A phenylalanine sits in a loop of TsaE, a tRNA threonylcarbamoyladenosine biosynthesis protein from Nitrospirales, just ahead of a short strand. That loop and strand, with neighbouring loops and helices, form the target site for a 70-residue minibinder. Nothing here is measured in a lab: the structures are predicted, and each outcome is judged from the modelled interface.

Target sequence: MRIRSSSDGDTQRIGFKLGKLLTPGDTVFLTGELGCGKTTLVKGIAEAFGISARDITSASFTIIAEHEGTVPLYHIDLYRLECLSAIDDIGLYEYIGGDGVAVIEWAERLQGTETATVTIDIKYVSENEREITIEGLDDDSWNNL

Starting binder: QSMTITVRKRERRENRWYVRAALIVRMNGRQFEIVKSAETDSRREARRIEARFERALERQAERMARAMAQ

Predicted starting complex, target first:
């Protein structure tokens, strides 16, 4: 499905709605250019899990942030991990398919060893407008929220 | 290669307590961190969470050190 966002607040509300549909075991691949709103979307997801949005950051050196909410949220950014051996060394695969929701940026670093249950792409349209494409969720479930 | 655990914050937020602990990892000329965070209703539970996070990060650091040695 494709959704237009007209503000940071709108992107965060879309993230909140998405978070209400995510369940333990879900693996989300999140893509989009720098500054397109990825962190803002994750803030919305976090709020759906009872996690304060202020605790979601884009700190470049944090590769795994585990937030204990009503559902555990594993916010993962693999930009700094350039090879599969480094990913194996940190035990990344333990966060996938288990008790929480993993949201993974730079998932191409996994080189296809894992697949997402949900994919989200955020495209820049204009200064205040984004197009958010979501795959892996039932359209009826989304529309009934 | 080296690993350092820090408890960065146990902070009162209105009617709740925030806990954050981090494992700082230095490997292959790079530095990054793995973070655990939680929020709870009481200072006592926050202290319990802090201790739990420290123990969990210590175990994680040991596992990572073993993996890197292979």
């Amino acid at each position: 499905m494709r959704i237009r966002s007209s503000s940071d607040g709108d992107t965060q509300r879309i993230g909140f709605k998405l978070g209400k549909l995510l369940t333990p075991g879900d693996t989300v691949f999140l893509t989009g250019e720098l500054g397109c709103g990825k962190t803002t979307l994750v803030k919305g997801i976090a709020e759906a899990f009872g996690i304060s949005a202020r605790d979601i950051t884009s700190a470049s050196f944090t590769i795994i942030a585990e937030h204990e909410g009503t559902v555990p949220l594993y916010h993962i950014d693999l930009y700094r991990l350039e090879c599969l051996s480094a990913i194996d060394d940190i035990g990344l695969y333990e966060y996938i398919g288990g008790d929480g929701v993993a949201v993974i940026e730079w998932a191409e670093r996994l080189q296809g060893t894992e697949t997402a249950t949900v994919t989200i792409d955020i495209k820049y349209v204009s200064e205040n407008e984004r197009e958010i494409t979501i795959e892996g969720l039932d359209d009826d479930s989304w529309n009934n929220l | 290669q080296s690993m350092t655990i820090t408890v960065r914050k146990r902070e009162r937020r209105e009617n709740r307590w925030y806990v954050r602990a981090a494992l700082i990892v230095r490997m292959n000329g790079r530095q990054f961190e793995i973070v655990k965070s939680a929020e709870t209703d009481s200072r006592r539970e926050a202290r319990r969470i802090e201790a739990r996070f420290e123990r969990a990060l210590e175990r994680q650091a040991e596992r990572m050190a073993r993996a890197m040695a292979q």

The binder's third strand pairs with the target's backbone from Phe61 to Glu68, while its helix lies against target Asp89, Ile90 and Tyr95. All changes are in the binder, and each mutant is built on the running best, initially the starting design.

Problem: Binder Glu33, on the third strand, pairs with the backbone of target Phe61 and Ile63, packs on Phe61 and Thr62, and hydrogen-bonds to Thr62. Met68, on the helix, rests on target Asp89. What do Glu33Ala and Met68Phe do?

Solution: The mutant ranks about level, so the running best stays. Ala33 gives up target Thr62 but keeps the pairing and the Phe61 contact, and Phe68 still rests on target Asp89. The bond to Thr62 appears dispensable.

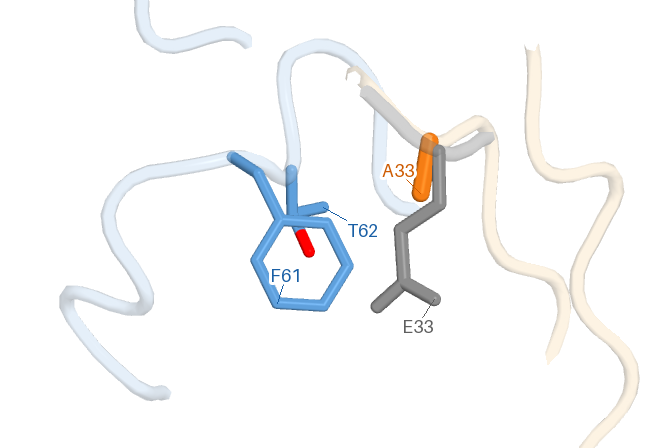
Glu33Ala beside target Phe61 and Thr62, with the old side chain gray, the new one orange and target residues blue. In every panel, a dashed line is a polar contact in that particular model; only those that persist from model to model count as bonds in the text.

Problem: Glu33Ile revisits that position, while Gln60Met replaces a helix residue that hydrogen-bonds to target Tyr95. How does this pair fare?

Solution: It ranks far worse. Ile33 keeps the same contacts as alanine did, but Met60 only grazes target Glu66 and Tyr95. The lost hydrogen bond is a plausible cause, though a branched side chain at 33 could also contribute.

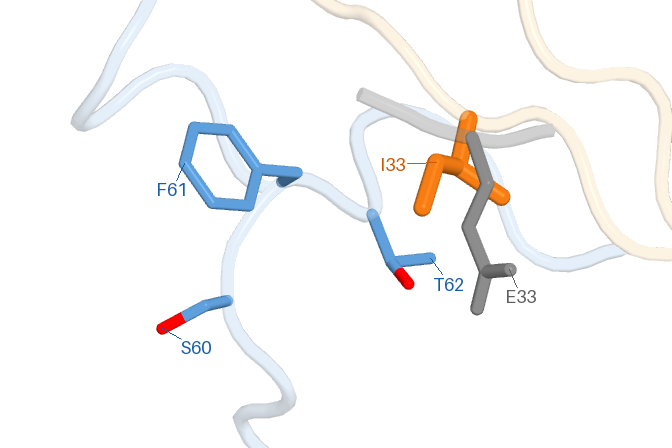
Glu33Ile with target Ser60, Phe61 and Thr62.

Problem: On the third strand, Phe32 packs against target Ile63, Leu81 and Ile90, and Lys36 forms a salt bridge with target Glu66. What follows from Phe32Leu and Lys36Tyr?

Solution: The result ranks far worse. Leu32 touches target Ile63 and Arg80 but loses Leu81 and Ile90. Tyr36 packs on target Glu66 and hydrogen-bonds to Tyr95, yet cannot form a salt bridge. Both poorer hydrophobic filling and the missing charge may matter.

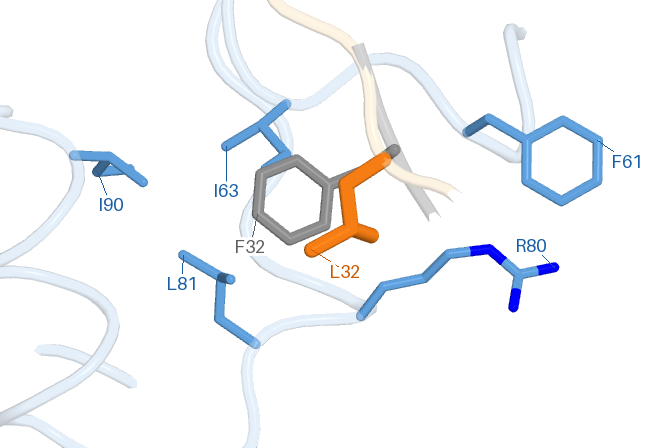
Phe32Leu among target Phe61, Ile63, Arg80, Leu81 and Ile90.

Problem: Next to Lys36, binder Ser37 pairs with the backbone of target Glu66 and Glu68 and hydrogen-bonds to His67. How does the design take Lys36Phe, Ser37Leu and, over target Asp89, Met68Tyr?

Solution: This mutant ranks far worse, and the binder shifts its pose. Phe36 merely brushes target Tyr95, Leu37 retains only the pairing with target Glu66, and Tyr68 finds no stable partner. Losing neighbouring polar anchors together may let the strand slip.

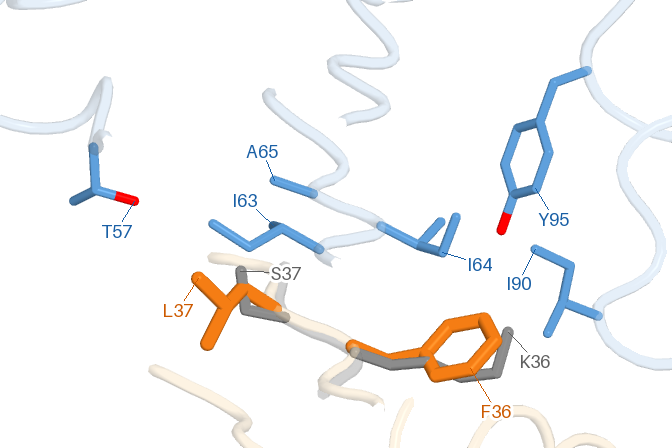
Ser37Leu and Lys36Phe, with the old binder laid onto the new pose, near target Thr57, Ile63, Ile64, Ala65, Ile90 and Tyr95.

Problem: Binder Phe32 and helix residue Met64 both pack on target Ile90. What happens with Phe32Val and Met64Tyr?

Solution: The pair ranks worse. Val32 reaches target Ile63 and Ile90 but not Leu81, and Tyr64 hardly meets Asp89 or Ile90. Binder Gln60 and Met68 also lose their contacts, suggesting that the helix sits less snugly.

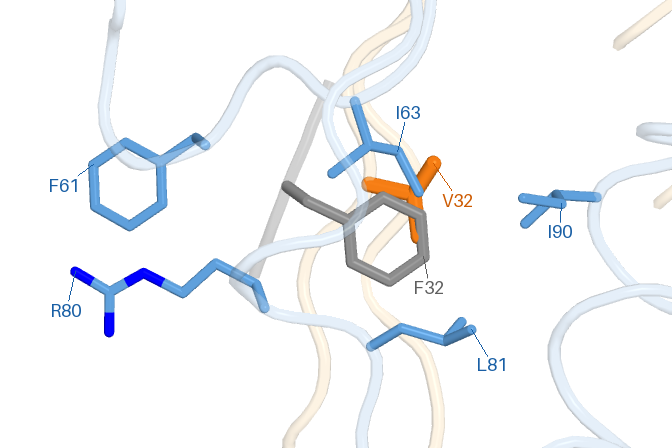
Phe32Val among target Phe61, Ile63, Arg80, Leu81 and Ile90.

Problem: Tyr18, on the binder's second strand, packs on target Asp55. What comes of Tyr18Arg together with Glu33Arg, beside target Phe61 and Thr62?

Solution: The design ranks far worse. Arg18 gains a salt bridge to target Asp55, but binder Arg13 loses its own. Arg33 keeps the backbone pairing without packing on target Phe61 or Thr62. The new bridge apparently just replaces an old one while packing is lost.

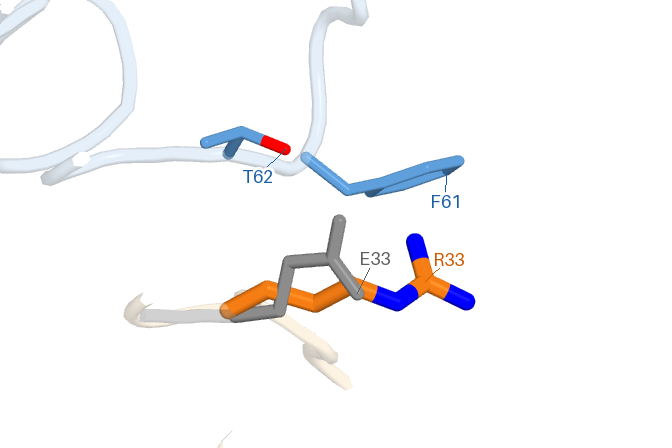
Glu33Arg beside target Phe61 and Thr62.

Problem: From the helix, Arg52 forms a salt bridge with target Glu68, Phe53 packs on that same glutamate, and Gln60 bonds to target Tyr95. Where do Arg52Lys, Phe53Leu and Gln60Glu leave the design?

Solution: They leave it ranking far worse. Lys52 scarcely reaches target Glu68, and Leu53 has no steady contact. Glu60 keeps the hydrogen bond but brings negative charge to an acidic region. A looser hold on Glu68 is one likely cost.

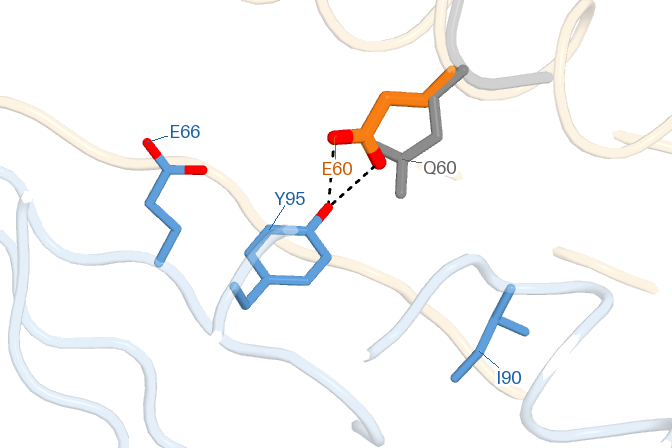
Gln60Glu near target Glu66, Ile90 and Tyr95.

Problem: Binder Tyr18 touches target Asp55, Ser37 bonds to target His67, and Ala38 packs on target Glu68. What is the effect of Tyr18His, Ser37Leu and Ala38Tyr?

Solution: The ranking is essentially unchanged, and nothing is carried forward. His18 makes only faint contact with target Asp55. Leu37 packs on target His67 and loses the pairing with Glu68, while Tyr38 packs on Glu68. Leucine at 37 is therefore tolerable in this company, which casts suspicion on the other changes in the mutant that shifted.

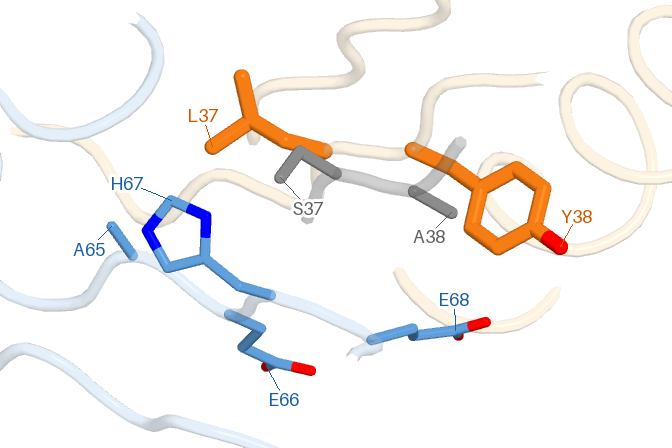
Ser37Leu and Ala38Tyr along target Ala65, Glu66, His67 and Glu68.

Problem: Glu33Asp shortens the acid beside target Phe61 and Thr62, and Met64Ile puts a branched side chain in place of the methionine on target Ile90. How do they rank?

Solution: They rank better, and both join the running best. Asp33 keeps the pairing and the Phe61 contact while releasing target Thr62. Binder Ile64 still packs on target Ile90, perhaps more firmly, being less flexible. Binder Arg12 takes over from Arg13 at target Arg54 and Asp55, but that swap also appears in mutants that bring no gain. The contacts do not show which change helps.

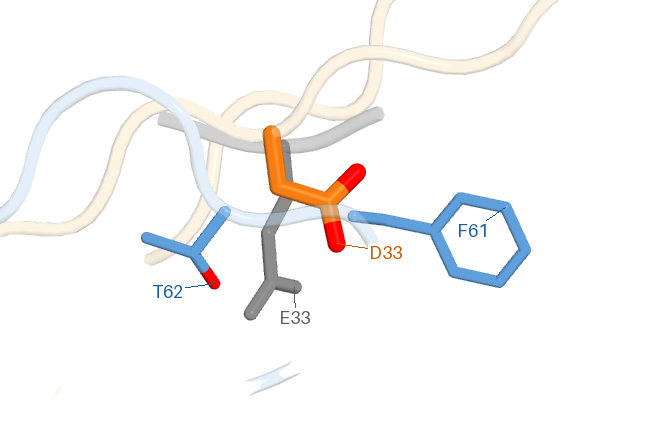
Glu33Asp beside target Phe61 and Thr62.

Problem: Binder Arg52 and Phe53 both hold target Glu68. What about Arg52Glu with Phe53Tyr?

Solution: This pair ranks far worse. Glu52 has no lasting contact, and Tyr53 only skims target Glu68. Turning a salt bridge into a meeting of like charges probably disfavors this end of the interface.

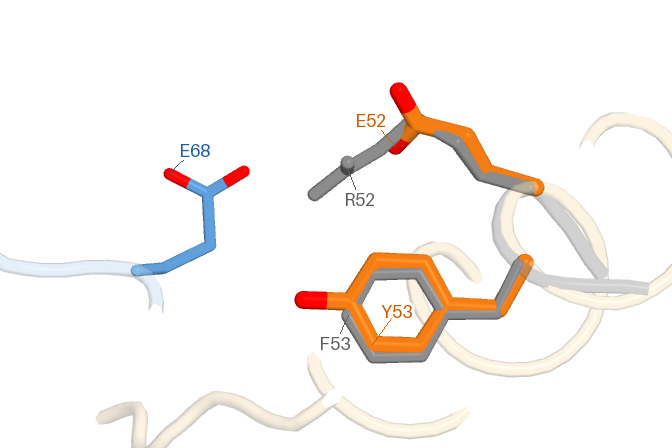
Phe53Tyr and Arg52Glu near target Glu68.

Problem: Arg12, on the first strand, packs on target Arg54 and bridges to Asp55. Binder Asp33 lies on target Phe61, and Ala38 on target Glu68. What do Arg12Lys, Asp33Val and Ala38Glu bring?

Solution: The mutant ranks far worse, and the prediction cannot place the binder reliably, so no contacts can be read. Glu38 might repel target Glu68, and valine is branched like the earlier isoleucine at 33, but both explanations are conjecture.

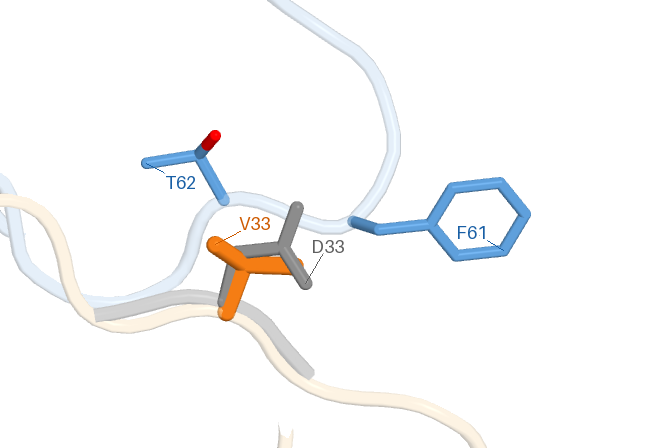
Asp33Val with target Phe61 and Thr62.

Problem: Tyr18Phe removes a hydroxyl near target Asp55, Asp33Glu restores the original residue by target Phe61, and Gln60Leu replaces the partner of target Tyr95. How does the combination do?

Solution: It ranks worse. Phe18 still packs on target Asp55 and Glu33 regains target Thr62, but Leu60 just grazes target Ile90. Binder Gln31, Phe32 and Met68 also shed contacts. Recovering Thr62 evidently does not offset the rest, which includes the lost bond to Tyr95.

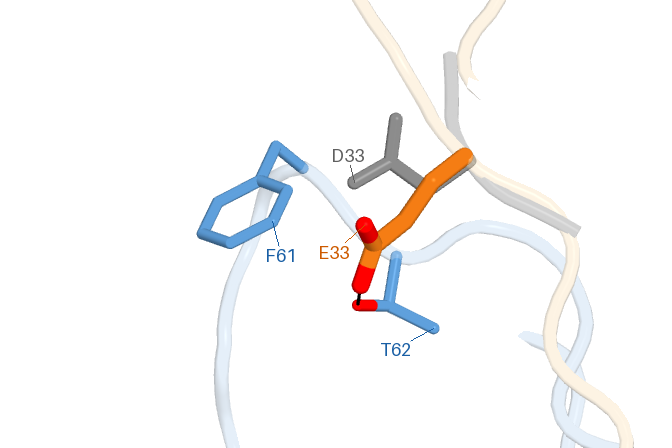
Asp33Glu beside target Phe61 and Thr62.

Problem: Ala22, on the second strand, has no steady target contact. Binder Ser37 bonds to target Glu66, His67 and Glu68, and Ala67, on the helix, is barely within reach of target Asp89. What results from Ala22Val, Ser37Thr and Ala67Arg?

Solution: The mutant ranks better and becomes the running best, with all three changes. Arg67 packs on target Asp89 and forms a salt bridge with Glu94. Thr37 keeps serine's bonds, Val22 stays clear of the target, and binder Gln31 gains a hydrogen bond to target Arg80. The salt bridge is an appealing explanation, but valine and threonine also suit strands and may steady the fold.

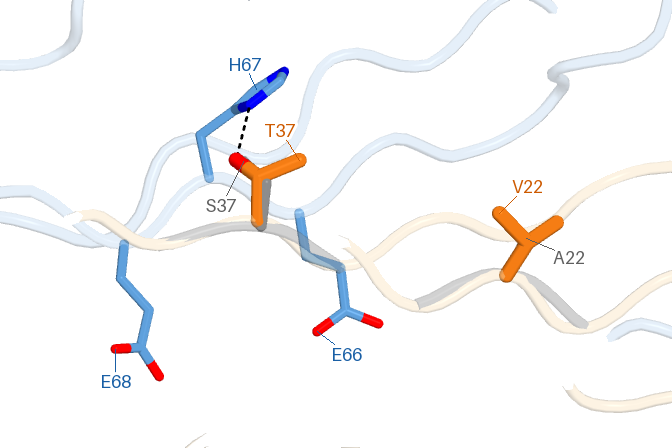
Ser37Thr and Ala22Val, with target Glu66, His67 and Glu68.

Problem: Binder Lys36 bridges to target Glu66, and Thr37 hydrogen-bonds to target His67. Do Lys36Arg and Thr37Asp make a difference?

Solution: They rank about the same, and the running best stands. Arg36 preserves the salt bridge. Asp37 keeps the pairing and the hydrogen bond and packs on target His67, but sits near the like charge of target Asp55. Conserving the polar links may be enough here.

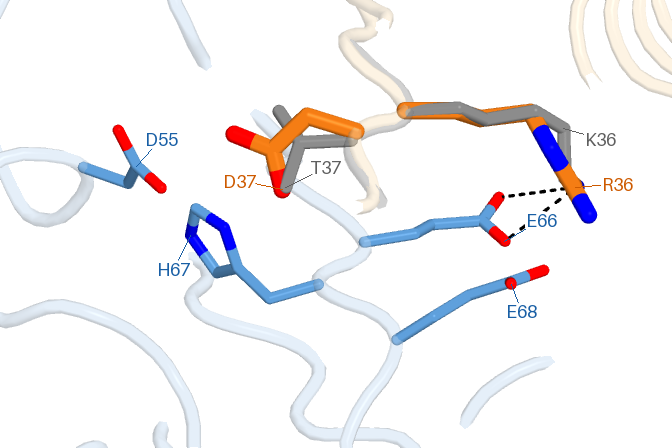
Thr37Asp and Lys36Arg with target Asp55, Glu66, His67 and Glu68.

Problem: Arg30, on the third strand, bridges to target Glu82, and binder Phe53 packs on target Glu68. What happens under Arg30Glu and Phe53Lys?

Solution: The ranking holds roughly steady, and neither change is kept. Glu30 switches to a salt bridge with target Arg80, and Lys53 forms one with target Glu68. The target loop offers both charges, which probably accommodates the reversal. Position 53 seems not to need a ring when the new residue still engages Glu68.

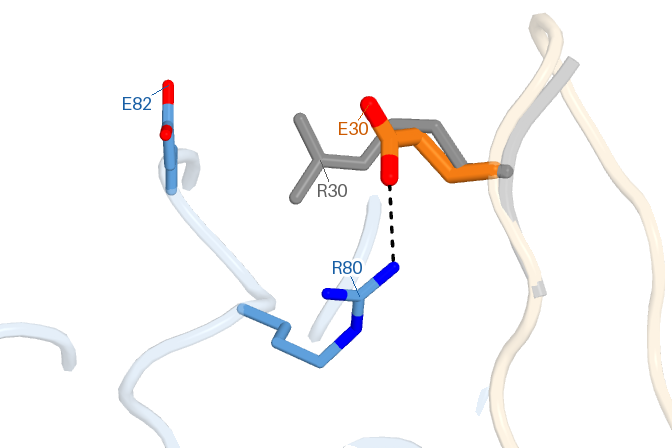
Arg30Glu with target Arg80 and Glu82.

Problem: Binder Arg12 bridges to target Asp55, and Ile34, in the middle of the paired strand, packs on target Ile63 and Ile64. How do Arg12Leu and Ile34Trp fare?

Solution: Together they rank far worse. Leu12 loses the salt bridge and barely meets target Arg54. Trp34 packs on target Ile64 and Ile90 but leaves Ile63, while binder Phe32 loses target Arg80 and Leu81. The large ring may disturb the hydrophobic cluster, though the lost charge could matter as much.

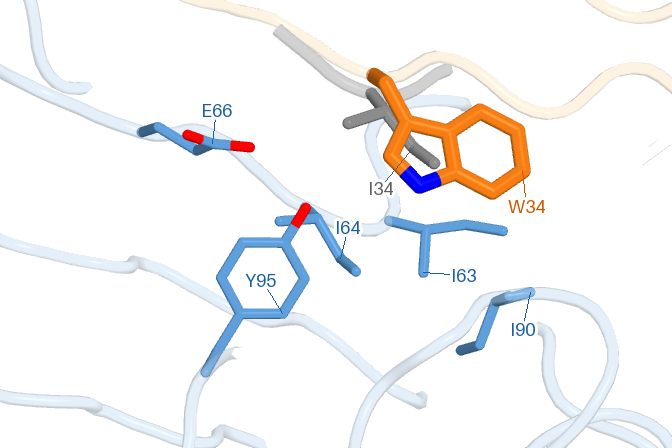
Ile34Trp among target Ile63, Ile64, Glu66, Ile90 and Tyr95.

The best design overall carries Ala22Val, Glu33Asp, Ser37Thr, Met64Ile and Ala67Arg. It ranks far better than the start, and its interface is predicted with confidence.

Final binder: QSMTITVRKRERRENRWYVRAVLIVRMNGRQFDIVKTAETDSRREARRIEARFERALERQAERIARRMAQ

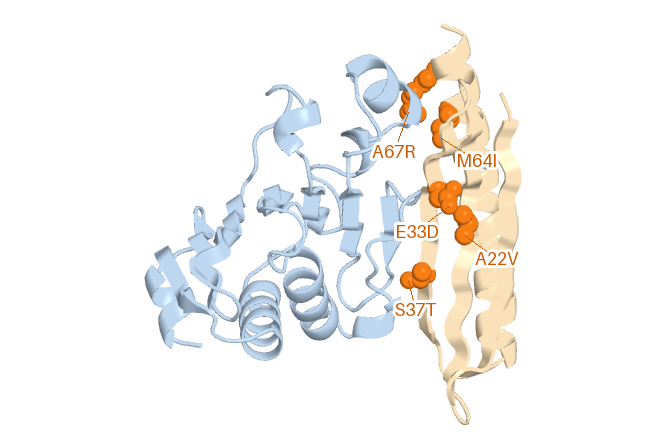
The whole final complex, with the target pale blue, the binder pale orange and side chains that differ from the start as orange spheres.

The predictions favor a binder strand, positions 33 to 37, paired with the target backbone from Phe61 to Glu68. Along it they favor a short residue such as aspartate at 33 and a small hydrogen-bonding one at 37. Phenylalanine at 32 and isoleucines at 34 and 64 cover the hydrophobic patch of target Ile63, Ile64, Leu81 and Ile90.

Around that patch, they favor positive side chains facing the target's acids: binder Arg12 at Asp55, lysine or arginine at 36 facing Glu66, Arg52 at Glu68, and Arg63 and Arg67 at Glu94. Binder Gln60 supplies a neutral hydrogen bond to target Tyr95, while position 30 appears to accept either charge.

Because the changes come in groups, the cautions are tentative. The predictions disfavor mutants with a smaller residue at 32, branched or long basic side chains at 33, large rings at 34, 36 or 64, a replacement for Gln60, or an acid at 38 or 52 facing target Glu68.